# Antibody variants against a bacterial target

The target is a bacterial gamma-butyrobetaine hydroxylase-like N-terminal domain-containing protein.

Target sequence: MTATTPWPTELRLAKDRRTLTVSFEGGESHVLSAEYLRVTSPSAEVQGHSPAERKTVPGKSAVQILAVEPVGNYAVRLSFDDMHSSGIYGWDYLAKLGRERDRIWGEYLAELEAKGLSREPRR

Starting Fv, with heavy (HC) and light (LC) chains each numbered sequentially: VH: QVQLVQSGAEVKKPGSSVKVSCKASGGTGDIDFFSWVRQAPGQGLEYLGEVLLEEGKANYNKKFKGRVTITADKSTSTAYMELSSLRSEDTAVYYCARALYTYEEKPGPFQYWGQGTMVTVSS VL: DVVMTQSPLSLPVTLGQPASISCRSSQSYDEYVVNTQLNWFQQRPGQSPRRLIYKISNRDSGVPDRFSGSGSGTDFTLKISRVEAEDVGVYYCMQTNLGSYTFGQGTKLEIK

Predicted complex (target, then binder):
């Protein structure tokens, strides 16, 4: 169970385009790597239509965010340099990704290892 | 062709409520949201709030704290705006607007507009 | 609170001449901060508003190329290269911010 999500006060893309900092009312702030955001994308291409259809996305350690575009007052669309731009990240989801980062990232790494996959891009 | 058709004009007494509907036809998108804007006679545009059709999640201009309720019916592609505790200052044309986001199109807010609904608050 | 200040508020223009409308935001634009995107709307007499320009300089479909938007920081401009009779109406800038949309006061364009 997560606390009520405060409204965001700033989304700032780092100059090297490899991190997005999401700041919320009350001072809560999360630094989210482009890789983390890419592999947890809420897009159906990654999440599917059920938990069993969710994909383990390998090879994204070098990915960059090219654009952060508002979608109303609900979310942002992130566009990545690997041409993935179908993910719409709501404020609740960004807060969840920040608050639960260690667990979610750990599960992702374990999935890669179990499937013999790597974070490193193919040569 | 995206079309937005709003419900008809209303005359209301102070202290009552009004509910305006906005039905959309046409258009396809991954993210579909409706916004509400009003315009008092001879005045400029004032944002009230918006709703994400898919989830029914609404956000509001804080100026209208507690008086505006915005809802949506996904099955009919219809948004509703209800304004309570009406005052004569609430006499205005109420517009709905819509934005459809896809992977390919990033159109920004207030892409399509309804015809407006005149609400007159008088004794 | 973000405040959008337009000037002039009334703009009489001779048919066929250029027109320029300014919009100043109390909050600065920054390409690395998702707080501000600037849009322009036209409302002809008796009609609903219509979006002309989104994201500072992108014309909507069906908007004549005599309309152009520009700007950076806190200062934005809508230009009409040659005013036509159909351009009469009120023009609004609007800033997108996290949590709200803020309209300017409007600029009434008239043919003199």
């Amino acid at each position: 169970m997560t606390a009520t999500t405060p409204w965001p006060t700033e989304l700032r893309l780092a100059k090297d385009r490899r991190t997005l900092t999401v700041s919320f009312e009350g001072g809560e702030s999360h630094v989210l790597s482009a890789e983390y955001l890419r592999v947890t994308s809420p897009s159906a291409e990654v999440q599917g239509h059920s938990p069993a259809e969710r994909k383990t996305v390998p090879g994204k350690s070098a990915v960059q965010i090219l654009a952060v575009e508002p979608v109303g007052n609900y979310a942002v669309r992130l566009s990545f340099d690997d041409m993935h731009s179908s993910g719409i990240y709501g404020w609740d989801y960004l807060a969840k990704l920040g608050r639960e980062r260690d667990r979610i990232w750990g599960e992702y790494l374990a999935e890669l290892e179990a499937k013999g996959l790597s974070r490193e891009p193919r040569r | 062709q995206v079309q937005l058709v709003q419900s008809g004009a209303e005359v209301k007494k102070p202290g009552s409520s009004v509910k305006v509907s906005c039905k959309a036809s046409g258009g396809t998108g991954d993210i579909d949201f409706f916004s509400w804007v009003r315009q008092a006679p001879g005045q400029g545009l004032e944002y009230l709030g918006e709703v994400l059709l898919e989830e029914g999640k609404a956000n509001y201009n804080k100026k209208f704290k507690g008086r505006v309720t915005i809802t949506a019916d996904k099955s009919t592609s219809t948004a509703y705006m209800e304004l309570s505790s009406l005052r004569s200052e609430d006499t205005a044309v109420y517009y709905c607007a819509r934005a459809l986001y896809t992977y390919e199109e990033k159109p920004g807010p207030f892409q399509y507009w309804g015809q407006g609904t005149m609400v007159t608050v008088s004794s | 609170d973000v405040v959008m200040t337009q000037s002039p508020l009334s703009l009489p223009v001779t048919l066929g001449q250029p027109a320029s409308i300014s919009c100043r935001s109390s909050q600065s634009y920054d390409e690395y901060v998702v707080n501000t995107q600037l849009n322009w709307f036209q409302q002809r007499p008796g009609q609903s508003p219509r979006r002309l320009i989104y994201k500072i300089s992108n014309r909507d479909s069906g908007v004549p190329d005599r309309f152009s938007g520009s700007g950076s920081g806190t200062d934005f401009t809508l230009k009409i290269s040659r005013v036509e009779a159909e351009d009469v109406g009120v023009y609004y800038c609007m800033q997108t911010n996290l949590g709200s949309y803020t309209f300017g006061q409007g600029t009434k364009l008239e043919i003199k």

All structures and effects here are computed predictions, and no binding has been measured.

## Candidate 1

The mutation is V to L at position 34 of LC, in CDR-L1. The valine packs against target L11, V68 and P70 and shares a backbone hydrogen bond with L11.

Predicted affinity is about the same, so the starting sequence remains the working design. Leucine keeps only the V68 contact, which suggests that the others are dispensable.

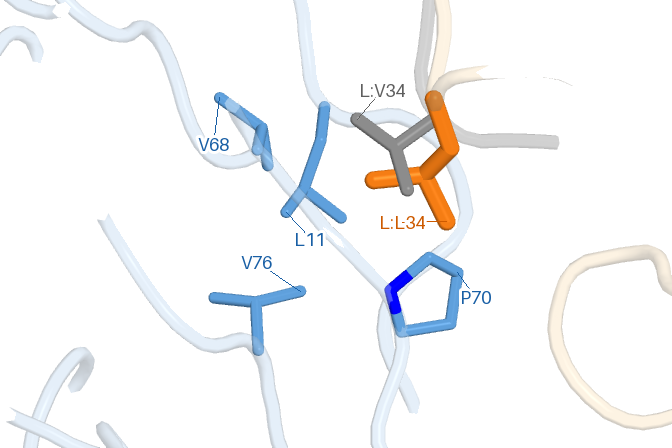
LC V to L at position 34, with the old side chain in gray, the new in orange, and target L11, V68, P70 and V76 in blue. Here and below, any dashes link polar atoms that lie close in one sampled model; the text follows the consensus of the predictions, so the two can differ.

## Candidate 2

In CDR-H1, the mutation is F to I at position 33 of HC. The phenylalanine lies against target V71, G72 and Y74.

The predicted effect is positive, and this becomes the working design. Isoleucine touches only Y74, and HC Y103 leaves target S86. Lost contacts do not explain a gain, but a compact side chain may fit here more easily than a ring.

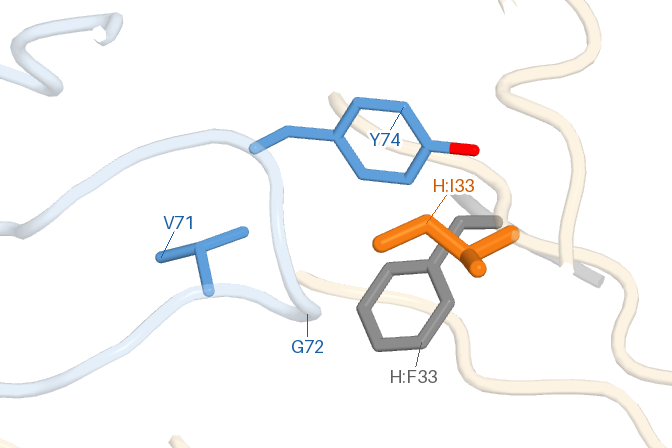
HC F to I at position 33, beside target V71, G72 and Y74.

## Candidate 3

This candidate carries E to L at position 50 of HC, in CDR-H2. The glutamate packs against target N73 and Y74 and hydrogen-bonds with both.

It is a far poorer predicted binder and is set aside. No reliable binding arrangement emerges. Leucine's side chain cannot hydrogen-bond, so it probably leaves the polar groups of target N73 without a partner.

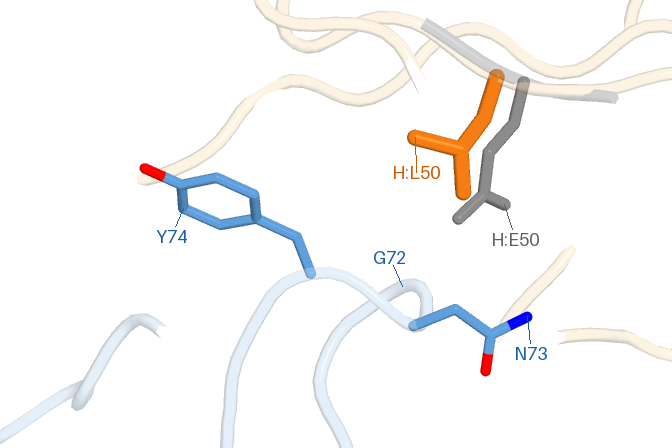
HC E to L at position 50, near target G72, N73 and Y74.

## Candidate 4

Two HC mutations come together: V to W at position 51 (CDR-H2) and Y to L at position 101 (CDR-H3). The valine grazes target Y74, and the tyrosine rests on target V71.

The pair is expected to reduce affinity sharply, and neither is kept. The antibody's placement becomes too uncertain to assign contacts. Tryptophan's bulk may distort CDR-H2, or the tyrosine ring may be needed, but these causes cannot be separated.

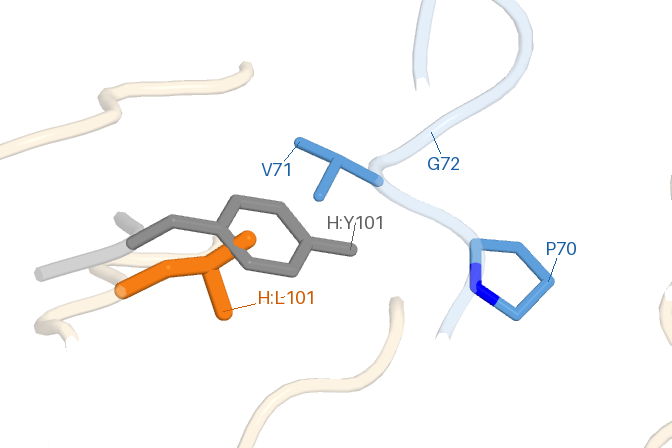
HC Y to L at position 101, with target P70, V71 and G72.

## Candidate 5

CDR-L1 takes Y to G at position 32 of LC. The tyrosine contacts target L13, A14 and K15, and its backbone hydrogen-bonds to that of L13.

The predicted effect is neutral, and the working design stands. Glycine gives up the packing but keeps the hydrogen bond, which needs no side chain. New contacts from LC E31 to target R12 and LC V33 to target E10 may compensate.

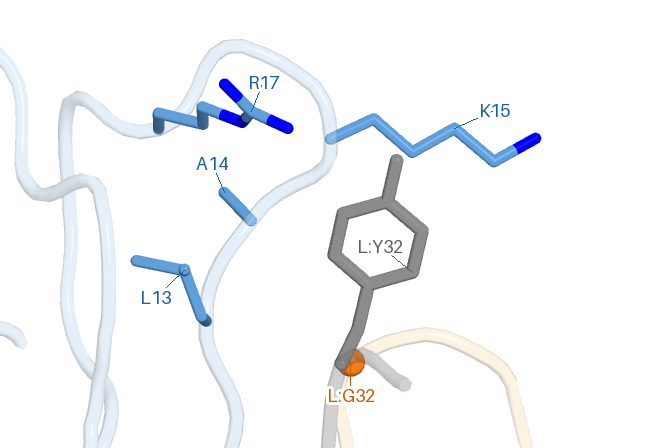
LC Y to G at position 32, alongside target L13, A14, K15 and R17.

## Candidate 6

The mutation is T to Y at position 102 of HC, where the CDR-H3 threonine only brushes target R77.

Expected affinity hardly moves, so threonine stays. Although some contacts shift elsewhere, tyrosine is just as marginal against R77, suggesting that the added bulk finds little to grip.

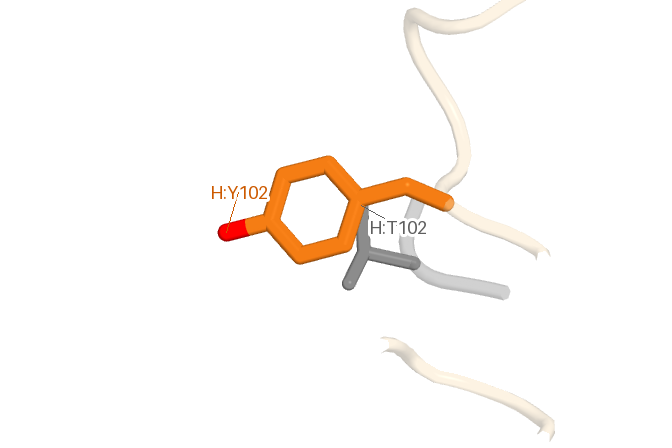
HC T to Y at position 102, with no target residue near enough to draw.

## Candidate 7

Also in CDR-H3 is K to V at position 106 of HC. The lysine lies against target E69 and R77, forming a salt bridge with E69.

This is a better predicted binder and becomes the working design. Valine loses the salt bridge and packs against target V71 and R77. It may help by covering nonpolar V71 and removing a positive charge from beside R77.

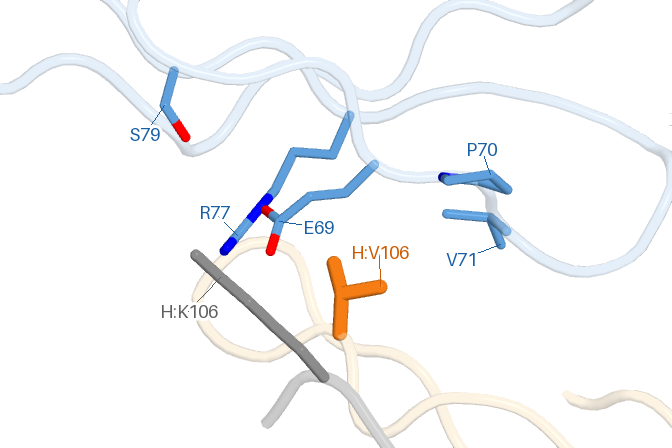
HC K to V at position 106, among target E69, P70, V71, R77 and S79.

## Candidate 8

HC receives I to Y at position 31 (CDR-H1) and Y to E at position 103 (CDR-H3). The isoleucine touches target V71 and I88, while the outgoing tyrosine touches target S86 and I88.

Together they are expected to enhance affinity, and both enter the working design. HC Y31 extends its packing to target Y74 and A75. HC E103 retains S86, hydrogen-bonds to the backbone of target A44, and uses its own backbone to bond with target R77. Broader aromatic packing, the new polar contacts or both could be responsible.

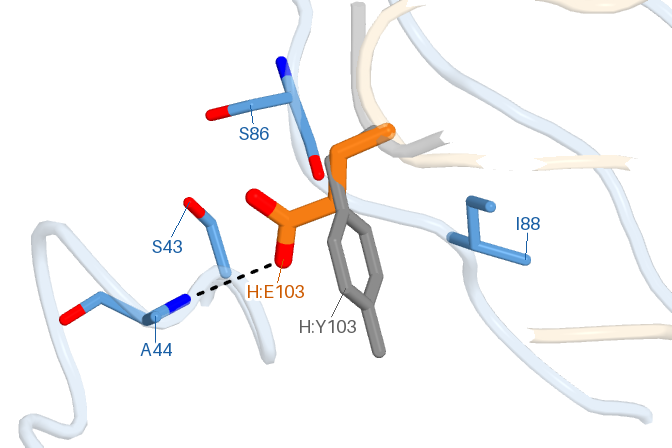
HC Y to E at position 103, with target S43, A44, S86 and I88.

## Candidate 9

This candidate combines Y to H at position 101 and V to L at position 106, both in CDR-H3 of HC. Each old residue contacts target V71, and the valine also meets target R77.

The predicted effect is strongly negative, so the pair is dropped. Those contacts persist and leucine adds target E69, but HC I33 loses target V71 and HC N59 loses target N73. A more polar ring or a longer aliphatic side chain may shift the antibody's seating, though neither mutation is tested alone.

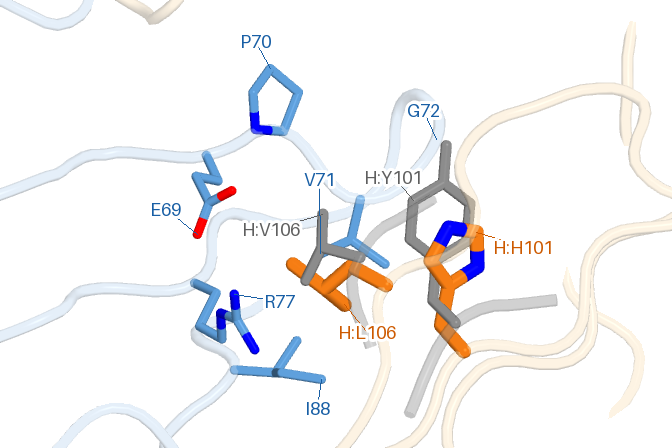
HC V to L at position 106 and Y to H at position 101, with target E69, P70, V71, G72, R77 and I88.

## Candidate 10

Here the mutation is Y to I at position 32 of LC, replacing the tyrosine that runs along target L13, A14 and K15.

Predicted binding is essentially unchanged, and tyrosine is retained. Isoleucine only skims target L11, R12 and L13. LC D30 loses its salt bridge to R12, while LC N35 gains a backbone hydrogen bond with target V68. The loop seems able to trade one contact for another.

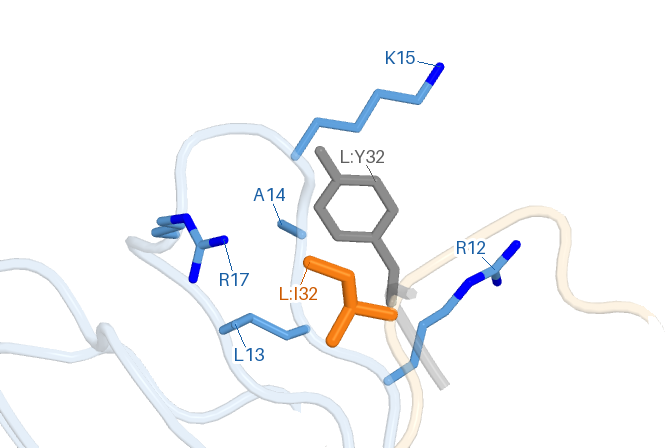
LC Y to I at position 32, near target R12, L13, A14, K15 and R17.

## Candidate 11

The mutations are L to M at position 52 of HC (CDR-H2) and L to R at position 98 of LC (CDR-L3). HC L52 meets target Y74 through packing and a backbone hydrogen bond. LC L98 sits among target P8, T9, E10, L11 and W91.

The result is a poorer predicted binder, and neither mutation carries forward. Methionine preserves the Y74 contacts, whereas arginine finds no lasting partner. A charge on this partly hydrophobic patch is the likelier cause, although methionine may contribute.

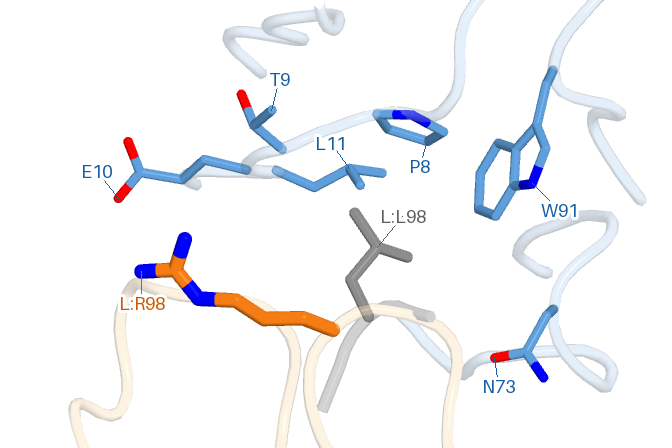
LC L to R at position 98, with target P8, T9, E10, L11, N73 and W91.

## Candidate 12

In CDR-L1, D to Q at position 30 of LC replaces an aspartate that forms a salt bridge with target R12.

No appreciable change in affinity is predicted, and the working design stands. Glutamine makes no stable contact, and LC Y32 stops packing against target L13. The salt bridge may be worth little, as is common where water competes for the charges.

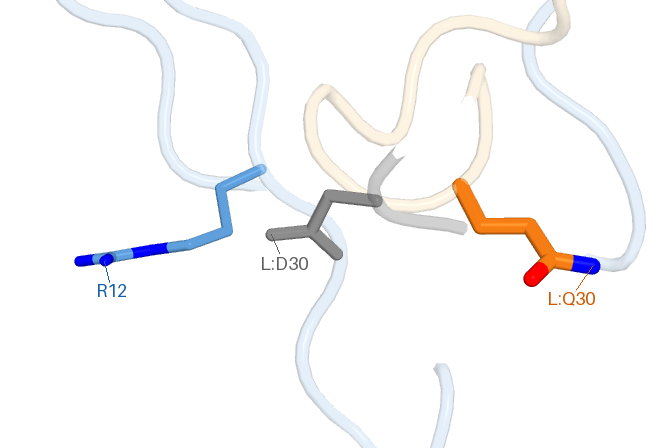
LC D to Q at position 30, beside target R12.

## Candidate 13

This candidate has V to P at position 34 of LC. In the working design, the valine touches target L11 and V68 and hydrogen-bonds with the L11 backbone.

The predicted effect is neutral, so valine stays. Proline, which has no backbone NH to donate, contacts target P70 instead, and neighboring contacts rearrange. As with leucine, the bond to L11 appears optional.

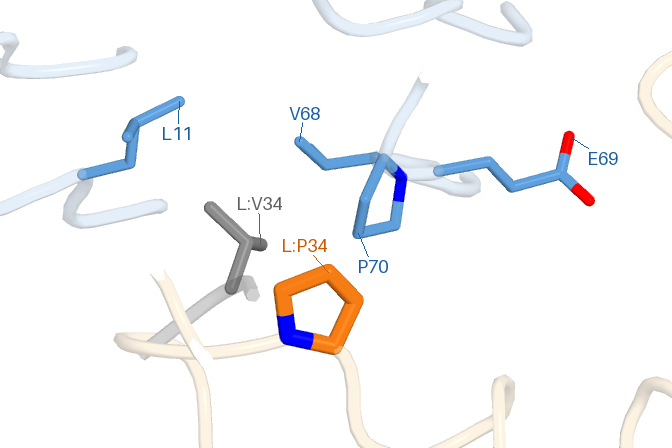
LC V to P at position 34, with target L11, V68, E69 and P70.

## Candidate 14

The mutation is I to M at position 33 of HC, where isoleucine now packs against target V71 and Y74.

It is expected to reduce affinity and is not adopted. Methionine keeps those contacts and reaches target G72, while HC E50 loses its packing against target N73. Phenylalanine also reaches G72 and also trails isoleucine, so longer side chains may crowd this target loop.

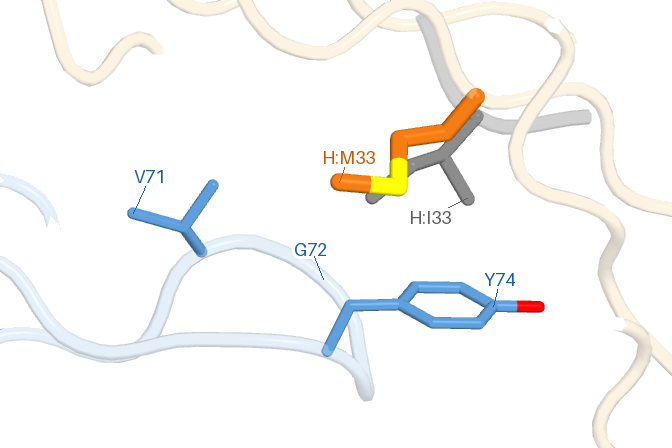
HC I to M at position 33, against target V71, G72 and Y74.

## Final design

Candidate 8 is the best overall and a far better predicted binder than the start, with a confidently modelled interface. Its mutations are all in HC: I to Y at position 31, F to I at position 33, Y to E at position 103 and K to V at position 106.

Final sequence: VH: QVQLVQSGAEVKKPGSSVKVSCKASGGTGDYDIFSWVRQAPGQGLEYLGEVLLEEGKANYNKKFKGRVTITADKSTSTAYMELSSLRSEDTAVYYCARALYTEEEVPGPFQYWGQGTMVTVSS VL: DVVMTQSPLSLPVTLGQPASISCRSSQSYDEYVVNTQLNWFQQRPGQSPRRLIYKISNRDSGVPDRFSGSGSGTDFTLKISRVEAEDVGVYYCMQTNLGSYTFGQGTKLEIK

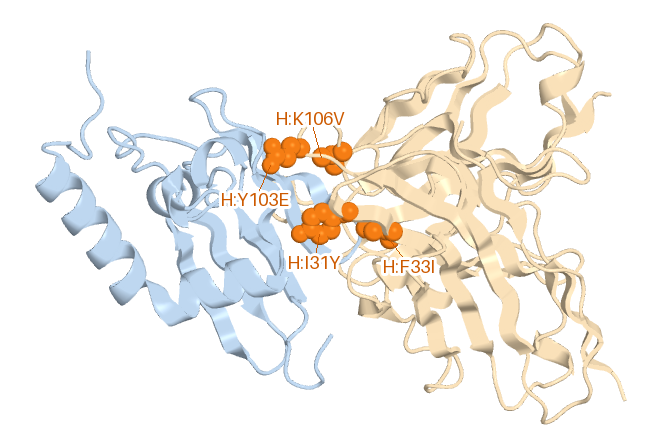
The final complex, with the target in pale blue, the binder in pale orange and side chains that differ from the start as orange spheres.

## What the predictions favor

The predictions favor a close fit around target V71 through Y74. Single mutations support compact, branched hydrophobic residues, with isoleucine at HC 33 and valine at HC 106, and a hydrogen-bonding glutamate at HC 50 facing target N73.

Paired mutations give less certain support to tyrosines at HC 31 and 101 over target V71, glutamate at HC 103 near target A44, and leucine at LC 98 against target L11 and W91. LC 30, 32 and 34 and HC 102 tolerate the replacements tried, without predicted gain.

The predictions disfavor longer side chains at HC 33 and nonpolar leucine at HC 50. They also argue against three combinations: HC W51 with L101, HC H101 with L106, and HC M52 with LC R98.